Side-chain edits in a nanobody against an Ole e 1 family pollen protein

The target was a pollen Ole e 1 allergen and extensin family protein from Oleeae: MATSIADAQILGLNVTLNLNGTVNCTLNSTIGGPPFPNATVQLQCPPGINITTAITNSLGQFNLNVSVPRILPSLLNCSLVVLTPLANCNASLPPVGRLVSGPLAVVRVDIINNTITIFLRLLGLFFNAEIGSG

The starting nanobody, numbered sequentially along its chain, was: EVQLVESGGGLVQPGGSLRLSCAASGRTDGILVNGWFRQAPGQEREFVALISWDGRSIDYSDSAKGRFTISRDNAKNTVYLQMNSLKPEDTGVYFCAALFLRPSLNEYWGQGTQVTVSS

Computed backbone of the complex, before any changes:
């Protein structure tokens, strides 16, 4: 049996990432907008490599929780991509292209029962016409 | 580029106390967690205490609870382990460690300091 990525424990401890966020139906999250419900969001680390997905609720909220054995040490080179096109929440918005985040920020670290949890925050989502198709 | 240097180990009688220090130098602004681990001869390295970068989250192994205290002095980039009520079972090499975030998640270890509890 080949040595697995599970051998990538850090300090011999369990390390988990947590990302909570909200997706708005807008080209630029800094200008606000109504929620984007039922959108599929994808964490990529590095960009282009799918780690996990979640679906936004009626308020546009999502939570991602990932164990480090599934994530390579390049966690700061992560981005969030909204796979669902903006046209799904507002027909006047582009039917192709995707919202994409910049770098994620660390807001808190909890240490409980031999487990380190790193809490990340989404700083903003911006439309990129060159990524994907709806 | 983070270096961790432990000090404060030595020989002490059962029931005694020691204070270990771990001075960090280099690029210390990316440290998320500091910790103390120990290793006795013929044993695996084991967790002793962990502290978050802001001091707000702390955890101890069962063997350390009630006897050992981890703390930080951010002005000196130094982490401490106050060890009280020492027992022969506490004998070993104590390593300081850090979980570093930037540019990627990585771990750093000091060279270790010997603690011997013997009558």
């Amino acid at each position: 049996m080949a040595t697995s990525i599970a051998d990538a424990q850090i300090l011999g401890l369990n390390v988990t990432l947590n990302l909570n966020g909200t997706v708005n139906c807008t080209l630029n999250s800094t200008i606000g907008g109504p929620p984007f419900p039922n959108a599929t969001v994808q964490l990529q680390c590095p960009p282009g490599i799918n780690i996990t997905t979640a679906i936004t609720n009626s308020l546009g909220q999502f939570n991602l929780n990932v164990s480090v054995p599934r994530i390579l040490p390049s966690l700061l080179n992560c981005s969030l991509v909204v796979l669902t096109p903006l046209a799904n929440c507002n027909a006047s918005l582009p039917p192709v292209g995707r919202l994409v985040s910049g770098p994620l920020a660390v807001v808190r670290v909890d240490i409980i029962n031999n487990t380190i949890t790193i809490f990340l925050r989404l700083l903003g989502l911006f439309f990129n016409a060159e990524i994907g198709s709806g | 580029e983070v270096q961790l240097v432990e000090s404060g180990g030595g020989l002490v009688q059962p029931g005694g106390s020691l204070r270990l220090s771990c001075a960090a130098s280099g690029r210390t602004d990316g440290i998320l967690v500091n910790g103390w681990f120990r290793q006795a001869p013929g044993q695996e390295r084991e967790f002793v205490a962990l502290i978050s970068w802001d001091g707000r989250s702390i955890d101890y192994s069962d063997s350390a609870k009630g006897r050992f205290t981890i703390s930080r002095d951010n002005a000196k980039n130094t982490v401490y382990l106050q060890m009280n009520s020492l027992k022969p079972e506490d004998t070993g090499v104590y390593f300081c460690a850090a979980l570093f975030l930037r540019p990627s998640l990585n771990e750093y270890w000091g060279q270790g300091t010997q603690v011997t509890v013997s009558s």

All structures and binding effects described here are computed estimates that only experiment could confirm.

The first round introduced Pro103Arg and Ser104Asp into the binder's CDR3, where the proline grazed the target's Leu76 and the serine rested on its Pro73. Carrying both, the binder was predicted to attach more firmly, and it became the working design. Arg103 formed a backbone-to-backbone hydrogen bond with the target's Leu76, while Asp104 lay against its Ser74 and Leu75 and bonded to the latter's backbone. Proline has no amide hydrogen to donate, so replacing it may have helped, although neither edit was isolated.

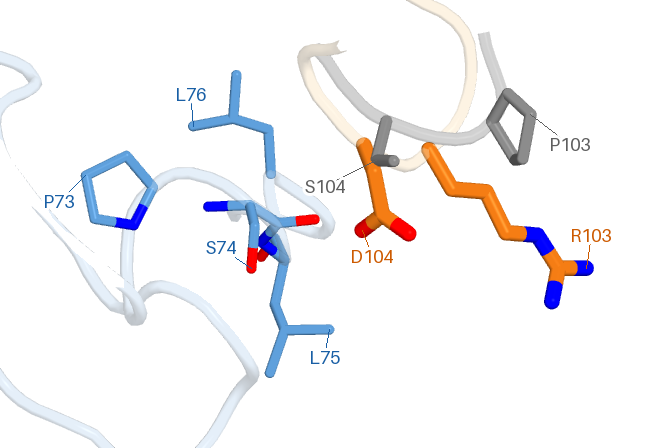
Pro103Arg and Ser104Asp beside target residues Pro73 to Leu76, with old side chains gray, new ones orange and the target blue. These views use one predicted model apiece and draw its polar contacts as dashes; a bond that most other predictions lack is treated as absent in the text.

Round two tested Glu107Asp in CDR3, where the glutamate touched the target's Leu11 and hydrogen-bonded to its backbone. After this edit the predicted affinity was about the same, and it was not retained. The shorter acid kept those contacts, reached the target's Ile10 and formed a salt bridge with its Arg70, evidently without net benefit.

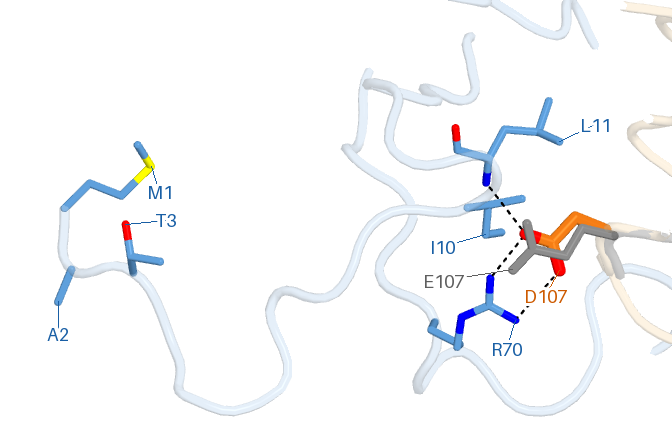
Glu107Asp with the target's Ile10, Leu11 and Arg70.

In round three, Leu101Asp replaced a CDR3 leucine that lay against the target's Leu76. As far as modelled binding went, the edit was detrimental and was discarded. The pose shifted, Asp101 only brushed that leucine, and the binder's Leu105 left the target's Ile10 and Val68. In this setting, a hydrophobic contact seems to have been surrendered without a polar partner in return.

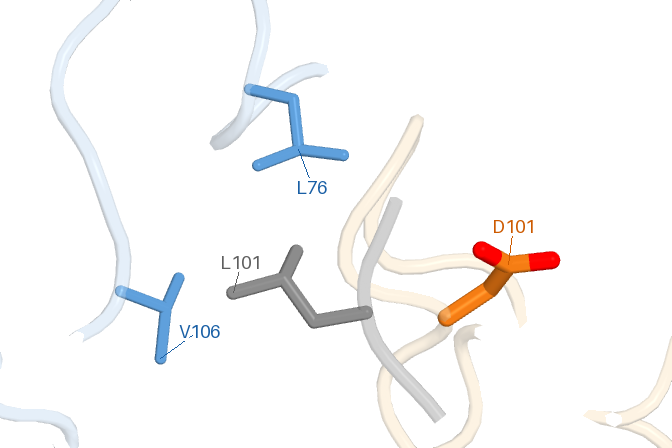
Leu101Asp with the target's Leu76 and Val106.

Round four combined Ser57Asp, Ala97Tyr and Leu101Ala. Ser57 in CDR2 touched the target's Asp110 and Ile111, bonding to the latter's backbone, while Ala97 grazed the target's Leu11 and Leu101 met its Leu76. After these edits, the binder was expected to hold on far more loosely than the working design, which stayed. The pose moved, Tyr97 and Ala101 made only glancing contacts, and Asp57 sat near the target's Asp110. Charge repulsion plausibly contributed.

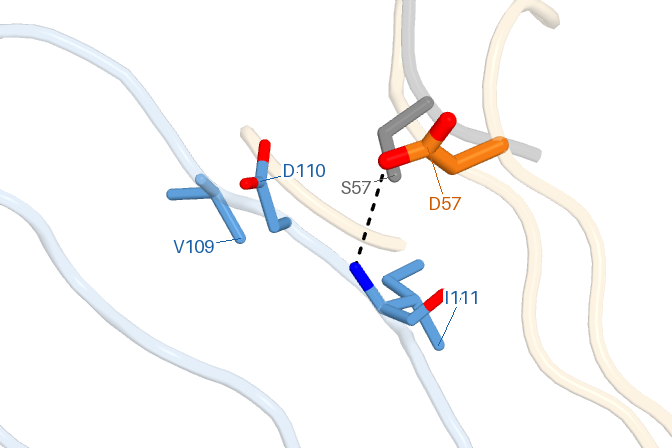
Ser57Asp with the target's Val109, Asp110 and Ile111.

Round five paired Leu99Gln with Asp104Gly in CDR3, replacing side chains that touched the target's Ile116 and its Ser74 and Leu75, respectively. Should the binder carry both, the model indicated, its affinity would fall sharply, and the pair was dropped. Gln99 moved against the target's Ile10 and Leu11, while Gly104 made no lasting contact. A polar amide among hydrophobic residues, or glycine's added flexibility, could have been responsible.

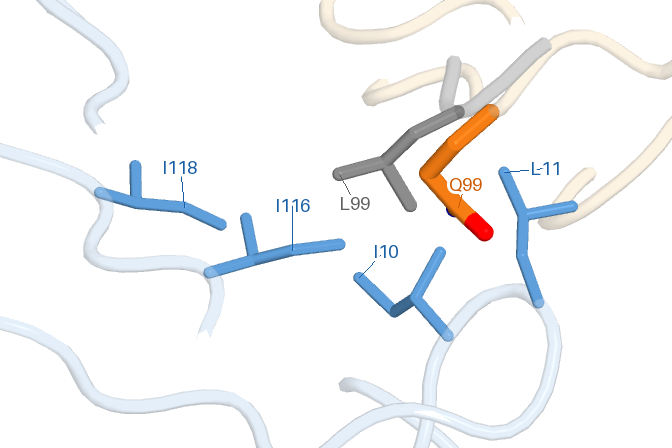
Leu99Gln with the target's Ile10, Leu11, Ile116 and Ile118.

Round six tried Asp104Gln, altering the residue bonded to the backbone of the target's Leu75. Carrying it, the binder was predicted to attach about equally firmly, so aspartate stayed. Gln104 rested on the target's Pro73 instead, suggesting that neither the charge nor that bond was essential.

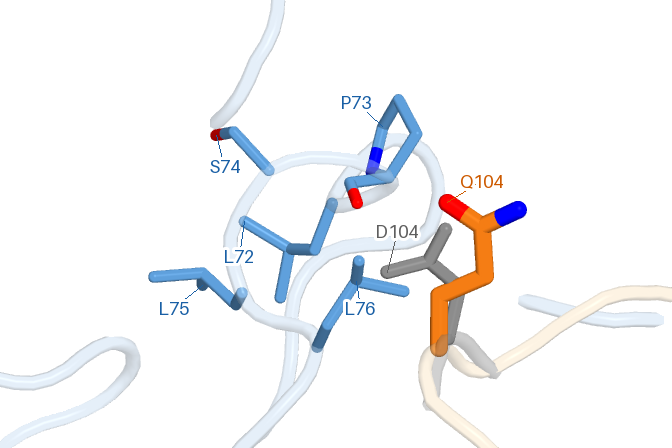
Asp104Gln beside target residues Leu72 to Leu76.

Round seven made Ser52Asn in CDR2, where serine skimmed the target's Val109 and Ile111, and Glu107Tyr, at the acid bonded to the target's Leu11. Afterwards the computed affinity was lower, and neither edit was kept. Asn52 gained a hydrogen bond to the backbone of the target's Val109, but Tyr107 lost the bond to Leu11 while still touching it. That loss may have outweighed the gain.

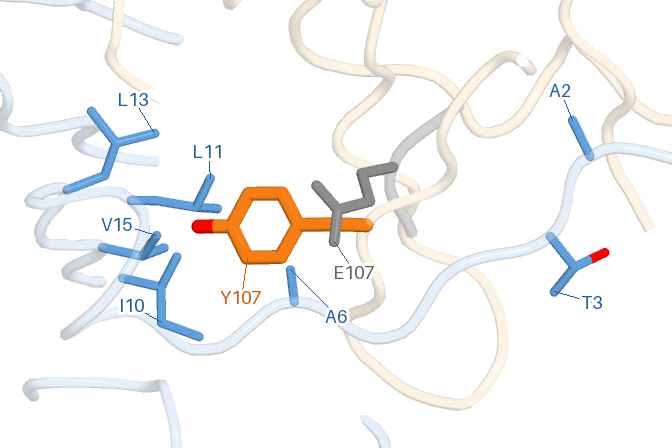
Glu107Tyr with the target's Ile10, Leu11, Leu13 and Val15.

Round eight combined Ser52Leu, Leu99Ala and Asp104Thr, whose original residues lay by the target's Val109, Ile116 and Leu75, respectively. For predicted binding, the set was severely detrimental and was rejected. No reliable binding arrangement emerged, so the contacts could not explain the result, although both this round and the fifth had removed the binder's Leu99.

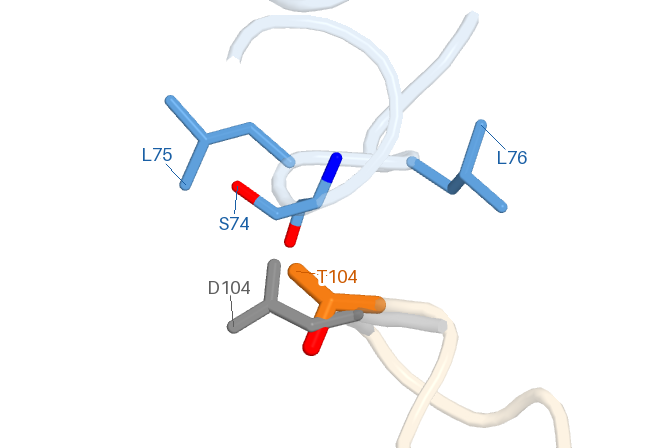
Asp104Thr, overlaid on the earlier design's pose, with the target's Ser74, Leu75 and Leu76.

Round nine introduced Ile58Leu, Asp104Val and Leu105Gln. Ile58 in CDR2 grazed the target's Ile111, Asp104 bonded to its Leu75, and Leu105 touched its Ile10, Val68 and Leu76. After these edits, the modelled binder held on about as tightly as the working design, which remained unchanged. Leu58 and Val104 made only faint contacts and Gln105 no stable ones. New packing elsewhere, including the binder's Leu101 on the target's Ile118, may have compensated.

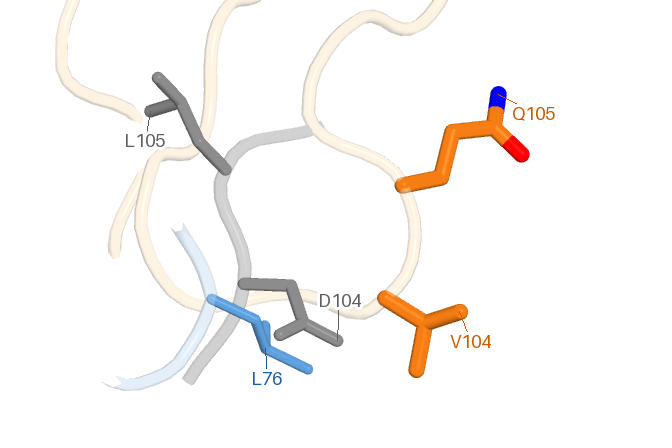
Leu105Gln and Asp104Val near the target's Leu76, with the old binder overlaid on the new pose.

Round ten tested Leu32Arg in CDR1, where leucine covered the target's Val109 and Ile118, and Leu50Met in CDR2, where leucine met its Leu13 and Ile111. With both, affinity was expected to fall, and the pair was set aside. Met50 additionally reached the target's Leu11 and Ile116, but Arg32 merely brushed Val109. A charged group probably suited these hydrophobic strand residues poorly.

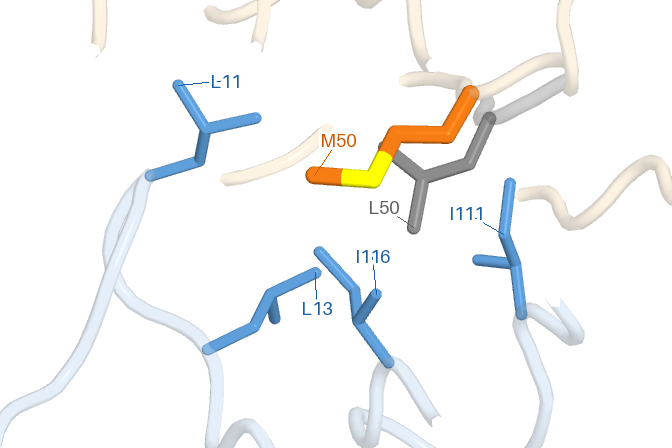
Leu50Met with the target's Leu11, Leu13, Ile111 and Ile116.

Round eleven combined Trp53Leu in CDR2 with Leu101Asp and Glu107Asp, at residues touching the target's Val109, Leu76 and Leu11, respectively. Carrying all three, the binder was predicted to attach more firmly, and it became the working design. Leu53 made no persistent contact, and Asp107 again paired with the target's Arg70. Asp101 now hydrogen-bonded to the target's Ser74 and the backbone of its Leu75. The binder's Arg102 and Arg103 also bonded through their backbones to that serine, as did Leu105 to the target's Leu72. Since neither aspartate had helped alone, this network apparently depended on the combination.

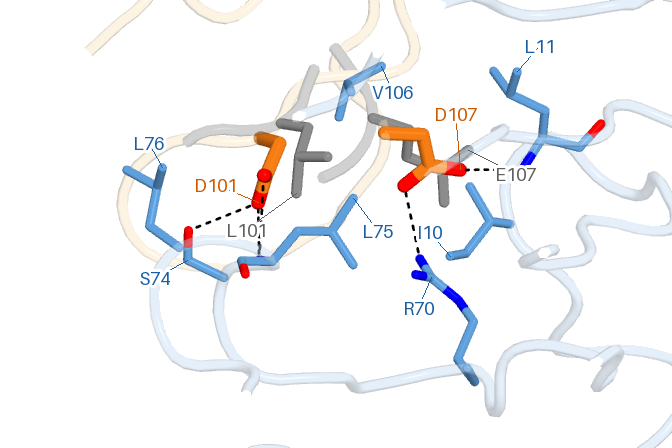
Glu107Asp and Leu101Asp with the target's Ile10, Leu11, Arg70 and Ser74 to Leu76.

Round twelve made Phe100Leu, at a CDR3 residue without stable target contact. After this edit the predicted affinity was higher, and it entered the working design. Leu100 made no stable contact either, so the contacts did not explain the gain; an effect on loop shape was possible.

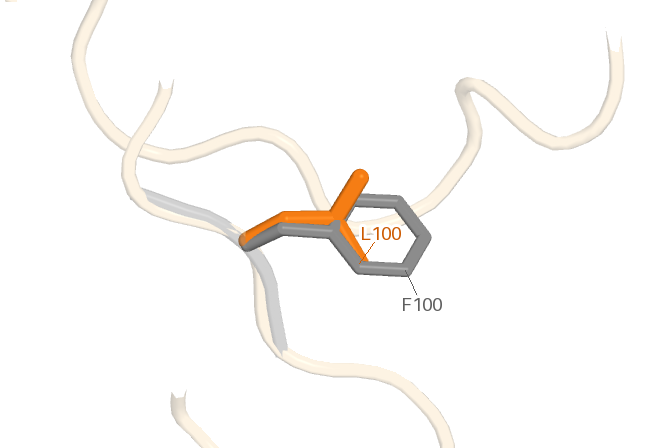
Phe100Leu, with no target residue close enough to be drawn.

Round thirteen applied Asp101Leu and Asp104Ser, at acids that bonded to the target's Ser74 and Leu75 and rested on its Pro73, respectively. As far as computed binding went, the pair was detrimental and was discarded. Leu101 lay against the target's Leu75 and Leu76, and Ser104 made only light contact. The binder's Arg102, Leu105 and Asn106 lost hydrogen bonds, suggesting that Asp101 had helped organize the loop.

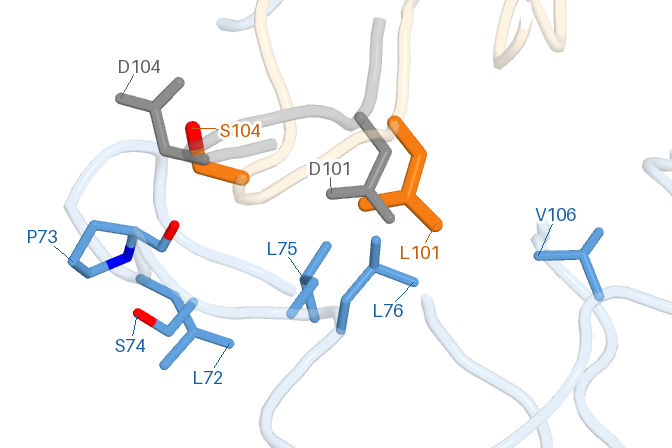
Asp101Leu and Asp104Ser beside target residues Leu72 to Leu76.

Round fourteen coupled Asp101Leu with Asp107Glu, altering the residues that engaged the target's Ser74 and Arg70. After these edits, the binder was predicted to hold on much more loosely than the working design, which stayed. Glu107 kept the salt bridge but left the target's Ile10, and Leu101 met only its Leu76. The backbone bonds from binder positions 102, 103 and 105 all disappeared, probably a large part of the cost.

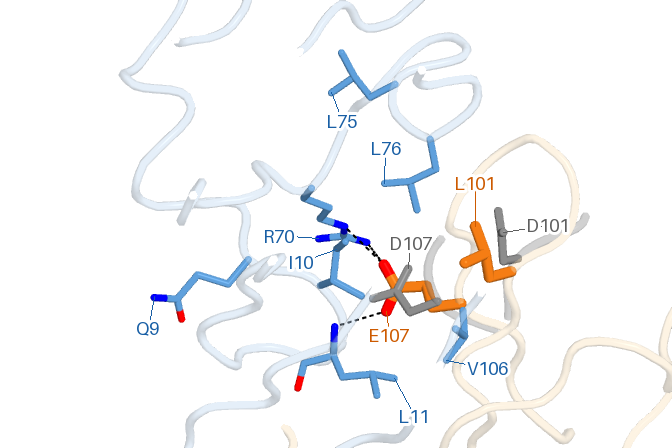
Asp107Glu and Asp101Leu with the target's Ile10, Leu11, Arg70, Leu75 and Leu76.

Round fifteen combined Leu32His, Ile58Val and Arg103Ser. Leu32 had touched the target's Ile118, Ile58 had skimmed its Ile111, and Arg103 had shared a backbone bond with its Ser74. Should the binder carry these edits, its modelled affinity would drop steeply, so none was kept. No dependable complex was obtained, leaving the cause unresolved.

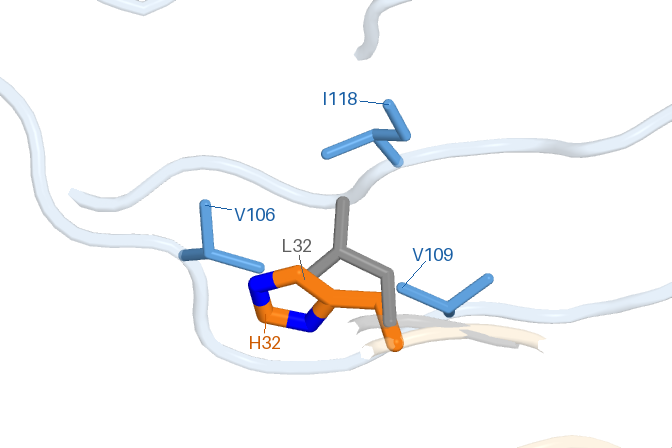
Leu32His with the target's Val106, Val109 and Ile118.

Round sixteen tested Asp101Ile and Asn106Ala, replacing CDR3 residues hydrogen-bonded to the target's Ser74 and Arg70, respectively. Carrying both, the binder was predicted to attach less firmly, and they were dropped. Ile101 leaned on the target's Leu75 and Leu76, Ala106 grazed its Ile10, and the same three backbone bonds vanished. Hydrophobic contact again seemed a poor substitute for the polar network.

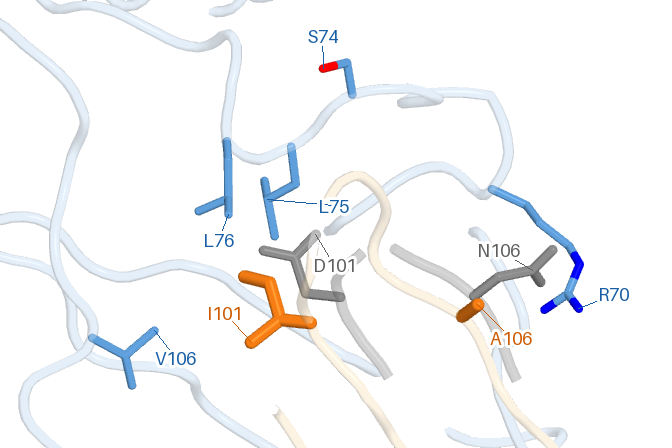
Asp101Ile and Asn106Ala with the target's Arg70 and Ser74 to Leu76.

Round seventeen made Asp101His and Arg103Tyr, at two residues bonded to the target's Ser74. Afterwards the computed affinity was far lower, and the working design stood. Tyr103 still bonded to the serine through its backbone, but His101 only rested on the target's Leu75. The ring apparently could not reproduce aspartate's hydrogen bonds, although the tyrosine may have shared responsibility.

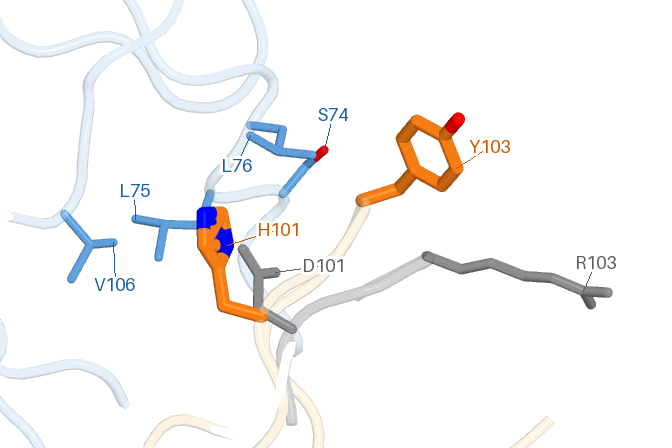
Asp101His and Arg103Tyr with the target's Ser74 to Leu76 and Val106.

The best design carried Trp53Leu, Phe100Leu, Leu101Asp, Pro103Arg, Ser104Asp and Glu107Asp. It had a confidently modelled interface and was predicted to bind far better than the starting nanobody. Its sequence was: EVQLVESGGGLVQPGGSLRLSCAASGRTDGILVNGWFRQAPGQEREFVALISLDGRSIDYSDSAKGRFTISRDNAKNTVYLQMNSLKPEDTGVYFCAALLDRRDLNDYWGQGTQVTVSS

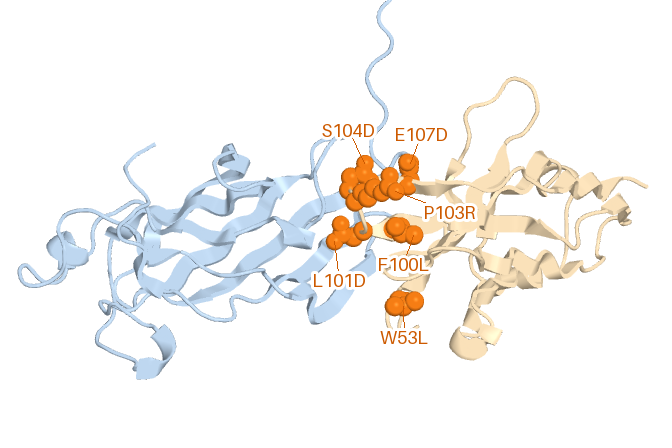
The final complex, with the target pale blue, the binder pale orange and side chains differing from the start as orange spheres.

Overall, the predictions favored hydrophobic binder residues at 32, 33, 50 and 99 against the target's Leu13, Ile111, Ile116 and Ile118, with framework Phe37 and Trp109 covering its Leu11. The binder's Ser57 and Asp59 added hydrogen bonds to the target's backbone at Ile111, Asn113 and Asn114. In CDR3, the models favored leucine over phenylalanine at 100 and a polar network: Asp101 and the backbone near Arg103 engaging target residues Leu72 to Leu75, with Asn106 and Asp107 meeting the target's Arg70. Asp101 was favorable only alongside Leu53 and Asp107, whereas position 104 tolerated some variation.

The predictions disfavored an acid at binder position 57 beside the target's Asp110, replacement of Leu32 or Leu99, tyrosine at 107, and removal of Asp101 once its network had formed. Each of these cautions rested on combined edits, so none could be assigned to one residue with certainty.